Hydrophobic side chains, charged groups and exposed backbone lie close together at this site on a GNAT-family acetyltransferase from the Terrabacteria group. A binder has to cover the greasy surface while compensating the polar groups for any water it displaces. The binder here was a nanobody, and each variant was made from the best design so far, called the parent. All structures and binding effects were computed, and none was measured.

Target sequence: MKLEMREDRAVLIDDEKVVAYCSFVEEKDVWMIEHTVVDEAYQGQGLAKKVFLKVVQEARKQGKKIVPICSYAIHQFEKDESLKDVLKG

Starting nanobody: QVQLVETGGGLVQAGGSLRLSCAASGNISSIDLMGWFRQAPGKQRELVAAISSGGLIFYADSVKGRFTISRDNTKGSVYLQMNSLKPEDTAVYYCAASVPVGGYRSYLYWGRGTQVTVSS

Backbone model:
């Protein structure tokens, strides 16, 4: 599988098919993570975390702050203190 | 399904205060994030403030220090106390609620909005 960044999301690609993604909407210097989606056939393989952490990595690189909108992202920020550096204060 | 009803909007002088309320009904136990967006004429809708069921809170920079969000998870209600209001706060304010729907997806429900008008 190939993990890549696009303009508004991180995607995982398997044989030319997007099988997971984490998407955001940008407002000024804030990325609002609205969706973390994993194809039903690919669930249970940690793909949501891979695409989510790719967005986090890119936000750090670009100096962006994150607002978690979707429940997956909210729960990641609630349980993992190492993500506080990119959480919008 | 979740339905959201905003109350508390109105006309207020600059420097004044308003308190917005939003009541959720339906499957309120599944709501994770609740918050407020606003849209002024000719502008994009913007996030004003939000609060998660686990207690994460954030504000837009333009309202930090003036607005306070709070939430009653039992009632499924969210509130926005707006102090030191400015004419640029004039907008329709929308309540929003995020509900997980499977496969790590969330659906964002919206209220109809309540008008806030701040006169100079």
């Amino acid at each position: 599988m190939k993990l890549e960044m696009r303009e508004d999301r991180a995607v995982l690609i398997d044989d030319e098919k997007v099988v997971a993604y984490c998407s955001f909407v940008e407002e000024k210097d804030v990325w609002m993570i609205e969706h973390t989606v994993v194809d039903e056939a690919y669930q249970g393989q940690g793909l949501a975390k891979k695409v989510f952490l790719k967005v986090v990595q890119e936000a750090r690189k670009q100096g962006k702050k994150i607002v978690p909108i979707c429940s997956y992202a909210i729960h990641q920020f609630e349980k993992d203190e190492s993500l506080k550096d990119v959480l919008k204060g | 399904q979740v339905q959201l009803v905003e109350t508390g909007g109105g006309l207020v002088q600059a420097g004044g205060s308003l308190r917005l309320s939003c009541a959720a009904s339906g499957n309120i136990s599944s709501i994770d994030l609740m918050g407020w967006f606003r849209q002024a004429p000719g502008k994009q809708r913007e996030l004003v403030a939000a609060i998660s069921s686990g207690g994460l809170i954030f504000y837009a920079d333009s309202v930090k220090g003036r607005f306070t969000i709070s939430r009653d998870n039992t009632k499924g209600s969210v509130y926005l106390q707006m102090n030191s209001l400015k004419p640029e706060d004039t907008a329709v304010y929308y309540c929003a609620a995020s509900v997980p729907v499977g496969g790590y997806r969330s659906y964002l429900y919206w209220g109809r909005g309540t008008q806030v008008t701040v006169s100079s």

Numbering is sequential along each chain and follows no antibody scheme.

The first variant put arginine in place of Ser52, lysine in place of Tyr59 and glutamate in place of Gly103. For predicted binding, this was very harmful. In the parent, Ser52 in CDR2 hydrogen-bonded to target Glu78, Tyr59 grazed target Lys88, and Gly103 in CDR3 made a backbone hydrogen bond with target Val38. The variant could not be placed reliably, and no single swap could be blamed.

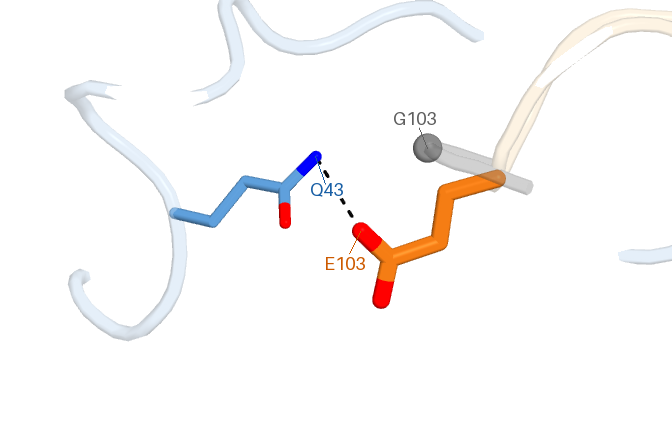
Glutamate in place of Gly103 near target Gln43, with the old side chain gray, the new one orange and the target blue. The close-ups each come from a single predicted structure, whose polar contacts are dashed; the discussion ignores those that don't recur across predictions.

With valine in place of Leu33, isoleucine in place of Gly54, aspartate in place of Gly103 and alanine in place of Leu108, the nanobody was predicted to bind far more weakly. No dependable complex emerged. Both leucines had rested against target Ile69, so shortening them may have uncovered it. Both glycines had bonded to the target through their backbones, where added side chains might crowd.

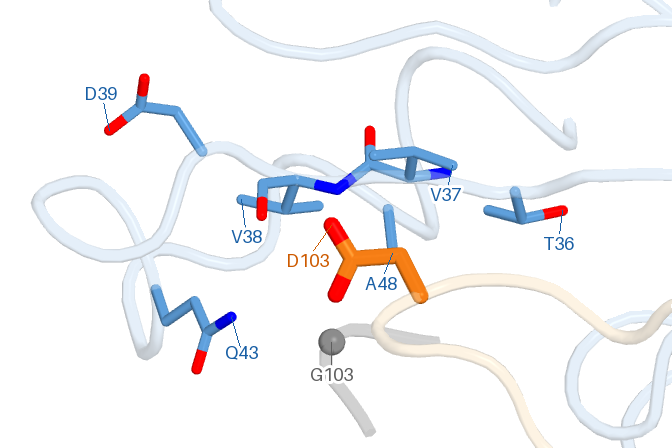
Aspartate in place of Gly103, laid onto the parent's pose near target Thr36, Val38 and Asp39.

Modelled binding with valine in place of Phe58 was essentially unchanged. This CDR2 position traded target Val67 for Leu87 and Lys88. Elsewhere, binder Glu46 gained a salt bridge to target Lys28, while binder Asp32 lost its hydrogen bonds. Gains and losses may have cancelled, and the parent was kept.

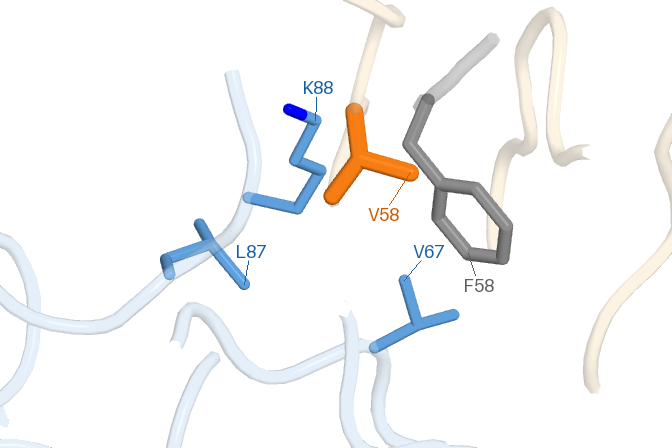
Valine in place of Phe58, with target Val67, Leu87 and Lys88.

Glutamate in place of Tyr104, tyrosine in place of Arg105 and phenylalanine in place of Leu108 gave a predicted regression from the parent. The new rings kept their predecessors' partners, target Val37 and Ile69. Glu104, however, lost target Thr36 and Tyr72 and set a charge beside the target's nonpolar Val38 and Ala48, making it the likeliest cause.

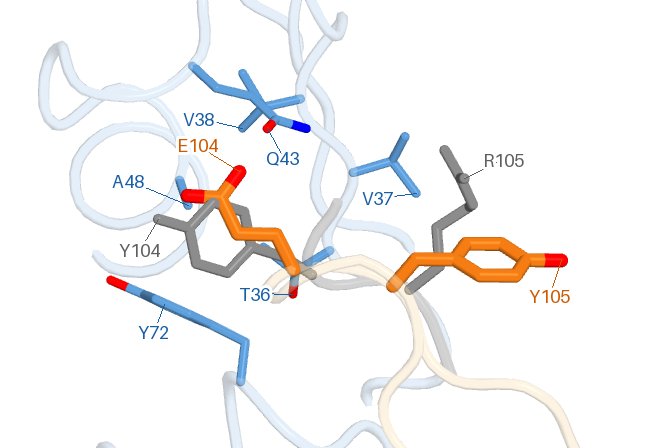
Glutamate in place of Tyr104 and tyrosine in place of Arg105, with target Val37, Val38, Ala48 and Tyr72.

Tryptophan in place of Leu56, leucine in place of Gly103 and phenylalanine in place of Leu108 sharply reduced predicted affinity. Leu56 had lain against target Phe77 and Glu78. Every swap added bulk, so crowding was plausible, but the modelled arrangement was too uncertain to show it.

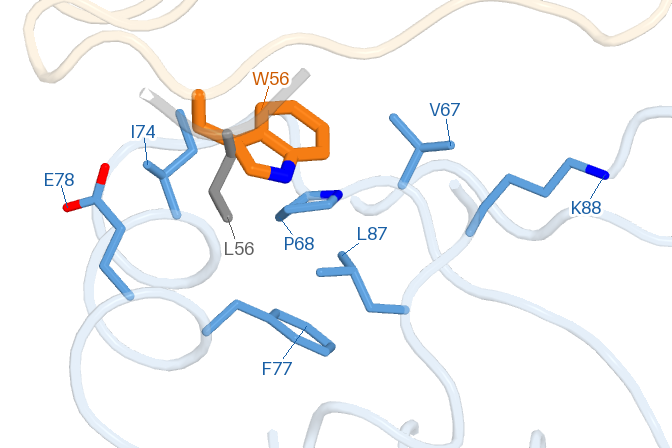
Tryptophan in place of Leu56, with target Phe77, Glu78 and Leu87.

For computed binding, serine in place of Gly103 was inconsequential, and the parent stayed. The backbone bond to target Val38 disappeared, and the serine only brushed target Tyr72. Binder Tyr104 exchanged target Thr36 for Val37 and Gln43. Apparently neither the glycine nor its bond was essential, at least when the replacement was small.

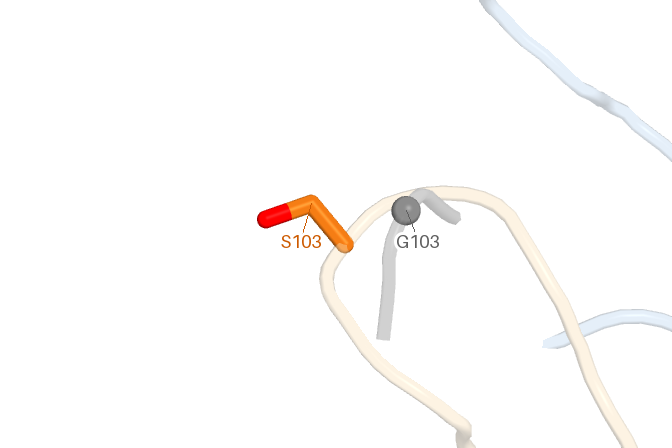
Serine in place of Gly103, with the parent laid onto the variant's pose.

With methionine in place of Leu33, aspartate in place of Gly103, glutamate in place of Arg105 and glycine in place of Leu108, the nanobody was expected to bind much more weakly. It found no convincing position on the target. The swaps made CDR3 more acidic and altered side chains that had covered target Val37 and Ile69, and either change could have hurt.

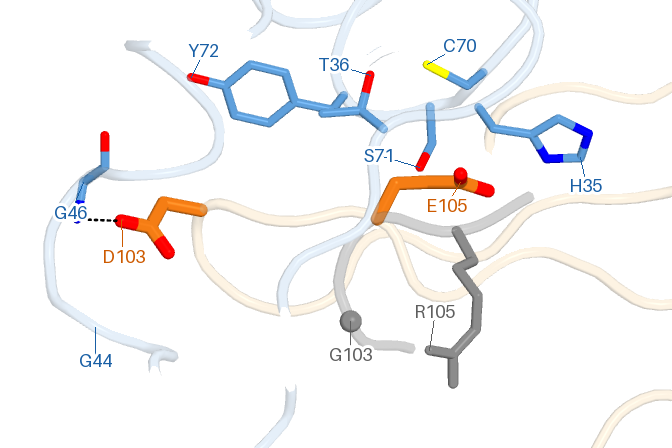
Glutamate in place of Arg105 and aspartate in place of Gly103, with target His35, Thr36 and Tyr72.

Predicted binding with asparagine in place of Asp32, phenylalanine in place of Pro100 and valine in place of Leu108 was greatly reduced. In CDR1, Asn32 lacked the aspartate's hydrogen bonds to target Ser71 and His75, and in CDR3, Val108 scarcely reached target Ile69. Phe100 still met target Ser71, though losing proline's rigidity may have loosened the loop.

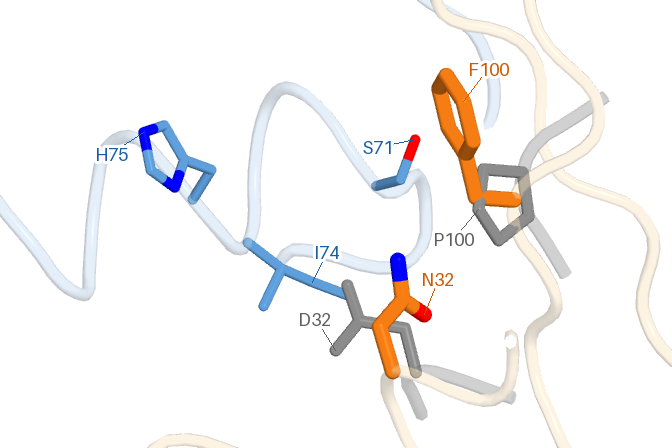
Asparagine in place of Asp32 and phenylalanine in place of Pro100, with target Ser71, Ile74 and His75.

Threonine in place of Ser52 was a predicted improvement on the parent. Threonine keeps serine's hydroxyl and adds a methyl group, and here it preserved the hydrogen bond to target Glu78 while also reaching target Ile74. Binder Asp32 meanwhile lost contact with target Ile74 and His75 but escaped the like charge of Glu78. Adding nonpolar contact without giving up the hydroxyl probably explained the gain. This variant became the parent.

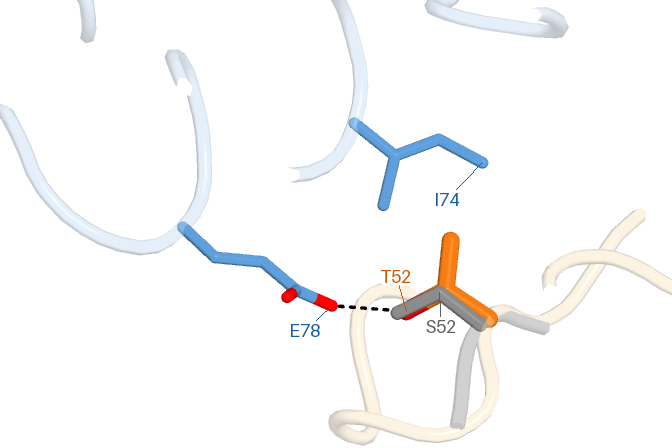
Threonine in place of Ser52, with target Ile74 and Glu78.

Arginine in place of Ser106 severely reduced modelled affinity. The small CDR3 serine had nestled against target Cys70 and hydrogen-bonded to both the backbone and side chain of target Ser71. Arginine alone left no credible complex, which suggested too little room for a long, charged side chain.

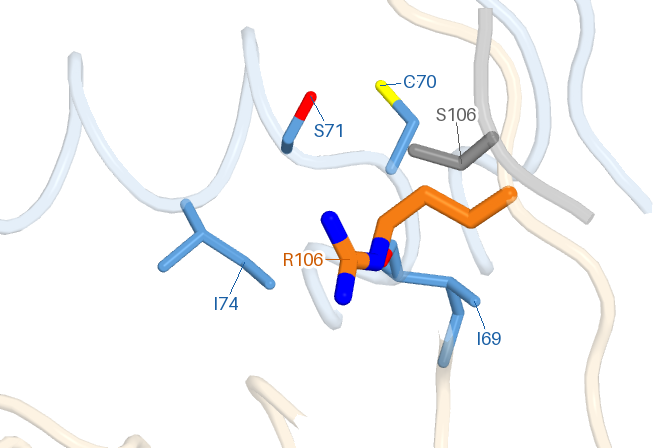
Arginine in place of Ser106, with target Ile69, Cys70 and Ser71.

For predicted binding, tryptophan in place of Tyr104, alanine in place of Ser106 and valine in place of Leu108 were very harmful together. The backbones of Trp104 and Ala106 gained hydrogen bonds to the target strand at Glu34, His35 and Thr36. However, target Ser71 lost its bonds to binder positions 32 and 106, Trp104 missed target Val38 and Ala48, and Val108 only skimmed target Ile69. Those losses may have outweighed the new pairing.

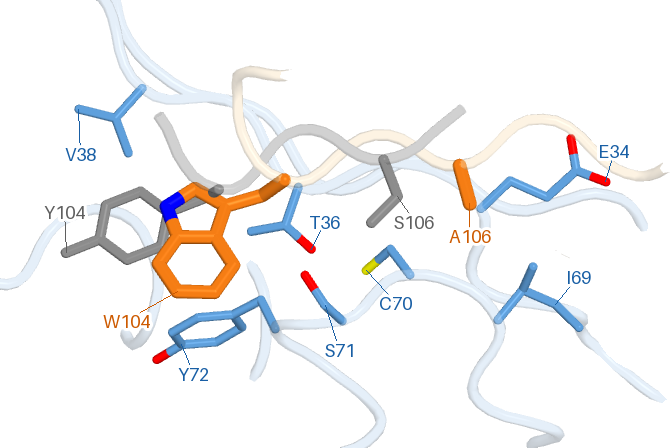
Tryptophan in place of Tyr104 and alanine in place of Ser106, with target Glu34, Thr36, Ser71 and Tyr72.

With leucine in place of Asp32, methionine in place of Phe58, tryptophan in place of Tyr104 and alanine in place of Ser106, the nanobody was predicted to bind more strongly. Trp104 and Ala106 again paired with the target backbone at Thr36 and Glu34, and this time the tryptophan reached target Ala48 as well as Tyr72. Leu32 covered target Cys70, Ser71 and Ile74, while Met58 kept the phenylalanine's partners. The binder's framework residues Arg45 and Glu46 formed salt bridges with target Glu27 and Lys28.

Since the same tryptophan and alanine had just appeared in a poor variant, context evidently mattered. Leucine may have suited this surface better than an aspartate stripped of its hydrogen bond, but no variant isolated that effect. All four swaps passed into the new parent.

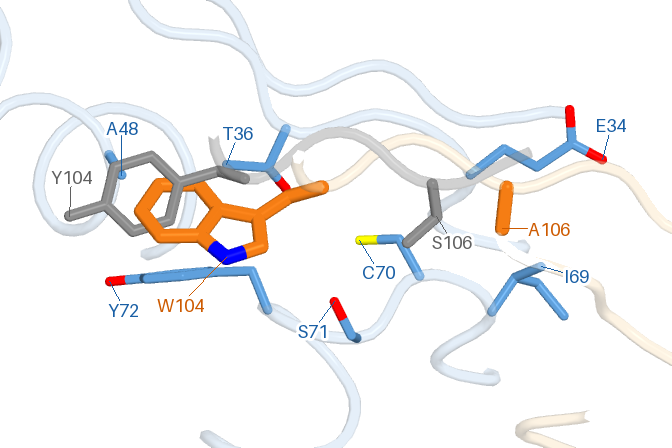
Tryptophan in place of Tyr104 and alanine in place of Ser106, with target Glu34, Thr36, Ala48 and Cys70.

Computed binding with isoleucine in place of Val101, lysine in place of Tyr107 and valine in place of Leu108 was improved, and these CDR3 swaps were carried forward. Ile101 grazed target His35, Lys107 gave up the tyrosine's contact with that residue, and Val108 held on to target Met32 and Ile69. Binder Leu33 regained Ile69, while binder Gly54 lost its bond to target Glu78. These contacts did not clearly explain the gain.

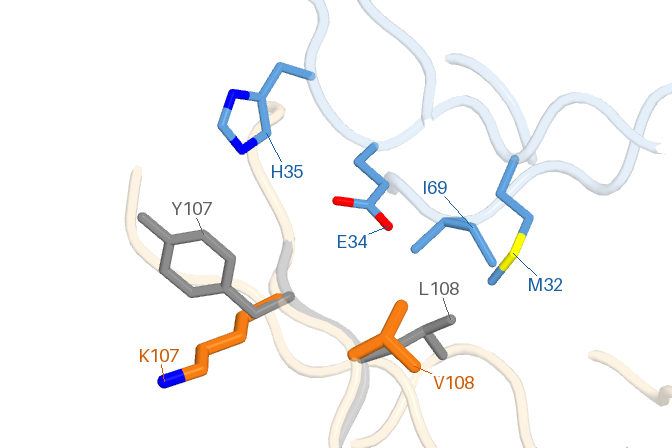
Valine in place of Leu108 and lysine in place of Tyr107, with target Met32, His35 and Ile69.

Arginine in place of Leu33, isoleucine in place of Leu56, glycine in place of Ser98 and aspartate in place of Ala106 gave a steep predicted regression. No trustworthy pose remained. Charges had replaced nonpolar groups beside target Ile69 and Cys70, and glycine lacked the hydroxyl that had bonded to the backbone of Ile69. Aspartate, like arginine earlier, may have fitted position 106 poorly.

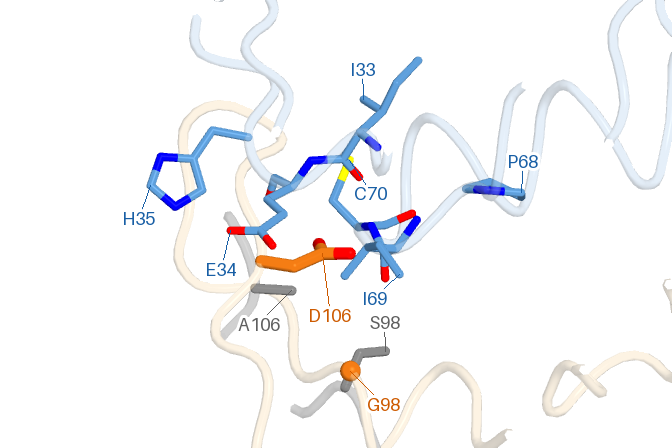
Aspartate in place of Ala106 and glycine in place of Ser98, laid onto the parent's pose near target Glu34, Ile69 and Cys70.

Valine in place of Met58, glutamine in place of Tyr59, leucine in place of Trp104 and phenylalanine in place of Val108 greatly reduced expected affinity. Gln59 gained a backbone bond to target Lys88, but Val58 lost target Pro68, Leu104 lost target Ala48 and Phe108 lost target Met32. Valine at 58 had been tolerated in the starting design, so suspicion fell more on the CDR3 swaps.

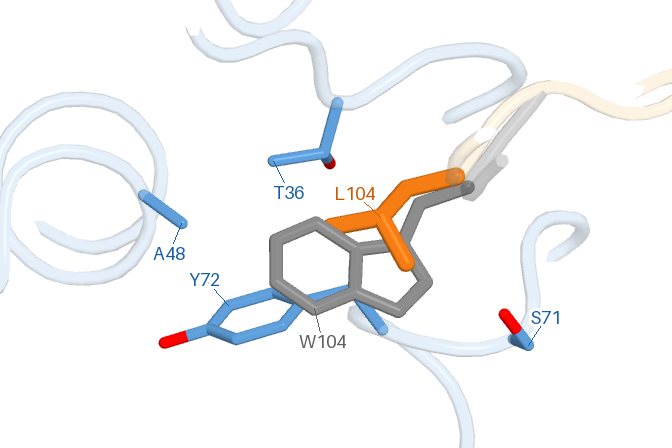
Leucine in place of Trp104, with target Thr36, Ala48 and Tyr72.

For modelled binding, arginine in place of Leu32, proline in place of both Gly55 and Met58, and glycine in place of Ser98 were very harmful. Pro55 found new contacts, including target Phe77, but Pro58 lost target Val67 and Pro68, and binder Thr52 let go of target Ile74 and Glu78. Proline restricts the backbone, so CDR2 may have been distorted. Arg32 made only glancing contact, and Gly98 lost the hydrogen bond to target Ile69.

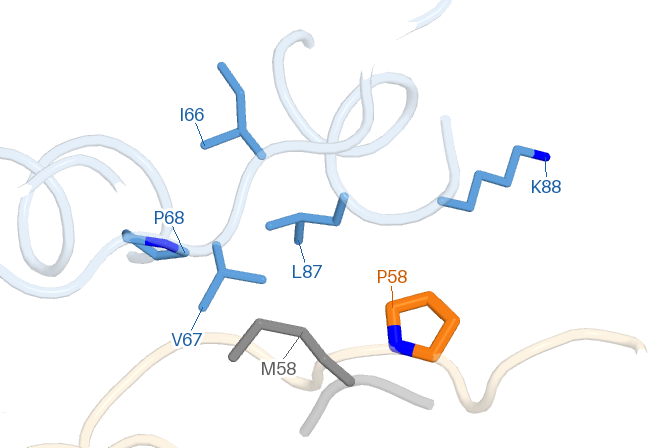
Proline in place of Met58, with target Val67, Pro68, Leu87 and Lys88.

The best design carried Leu32, Thr52, Met58, Ile101, Trp104, Ala106, Lys107 and Val108, and it was predicted to bind far better than the starting nanobody.

Final sequence: QVQLVETGGGLVQAGGSLRLSCAASGNISSILLMGWFRQAPGKQRELVAAITSGGLIMYADSVKGRFTISRDNTKGSVYLQMNSLKPEDTAVYYCAASVPIGGWRAKVYWGRGTQVTVSS

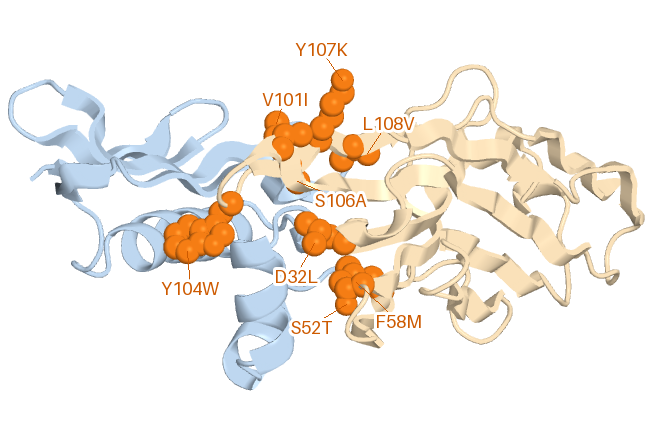
The whole final complex, with the target pale blue, the binder pale orange and the side chains that differ from the start as orange spheres.

The predictions favored a binder whose CDR3 backbone paired with target Glu34 and Thr36, with a large aromatic at 104 against target Ala48 and Tyr72 and a small residue at 106 beside target Cys70. Aliphatic side chains at binder positions 32, 33 and 108 covered the target's Ile69 to Ile74 stretch, where binder Ser98 satisfied the backbone. In CDR2, threonine at 52, the only swap shown to help by itself, served both target Ile74 and Glu78. Nonpolar residues at binder positions 56 and 58 covered target Val67, Phe77 and Leu87, and framework charges complemented target Glu27 and Lys28.

The clearest thing to avoid was arginine at binder position 106. On the weaker evidence of combined swaps, the predictions also disfavored bulky or acidic residues at 103, loss of the ring at 104, phenylalanine at 108, glycine at 98, prolines in CDR2 and new charges beside target Ile69.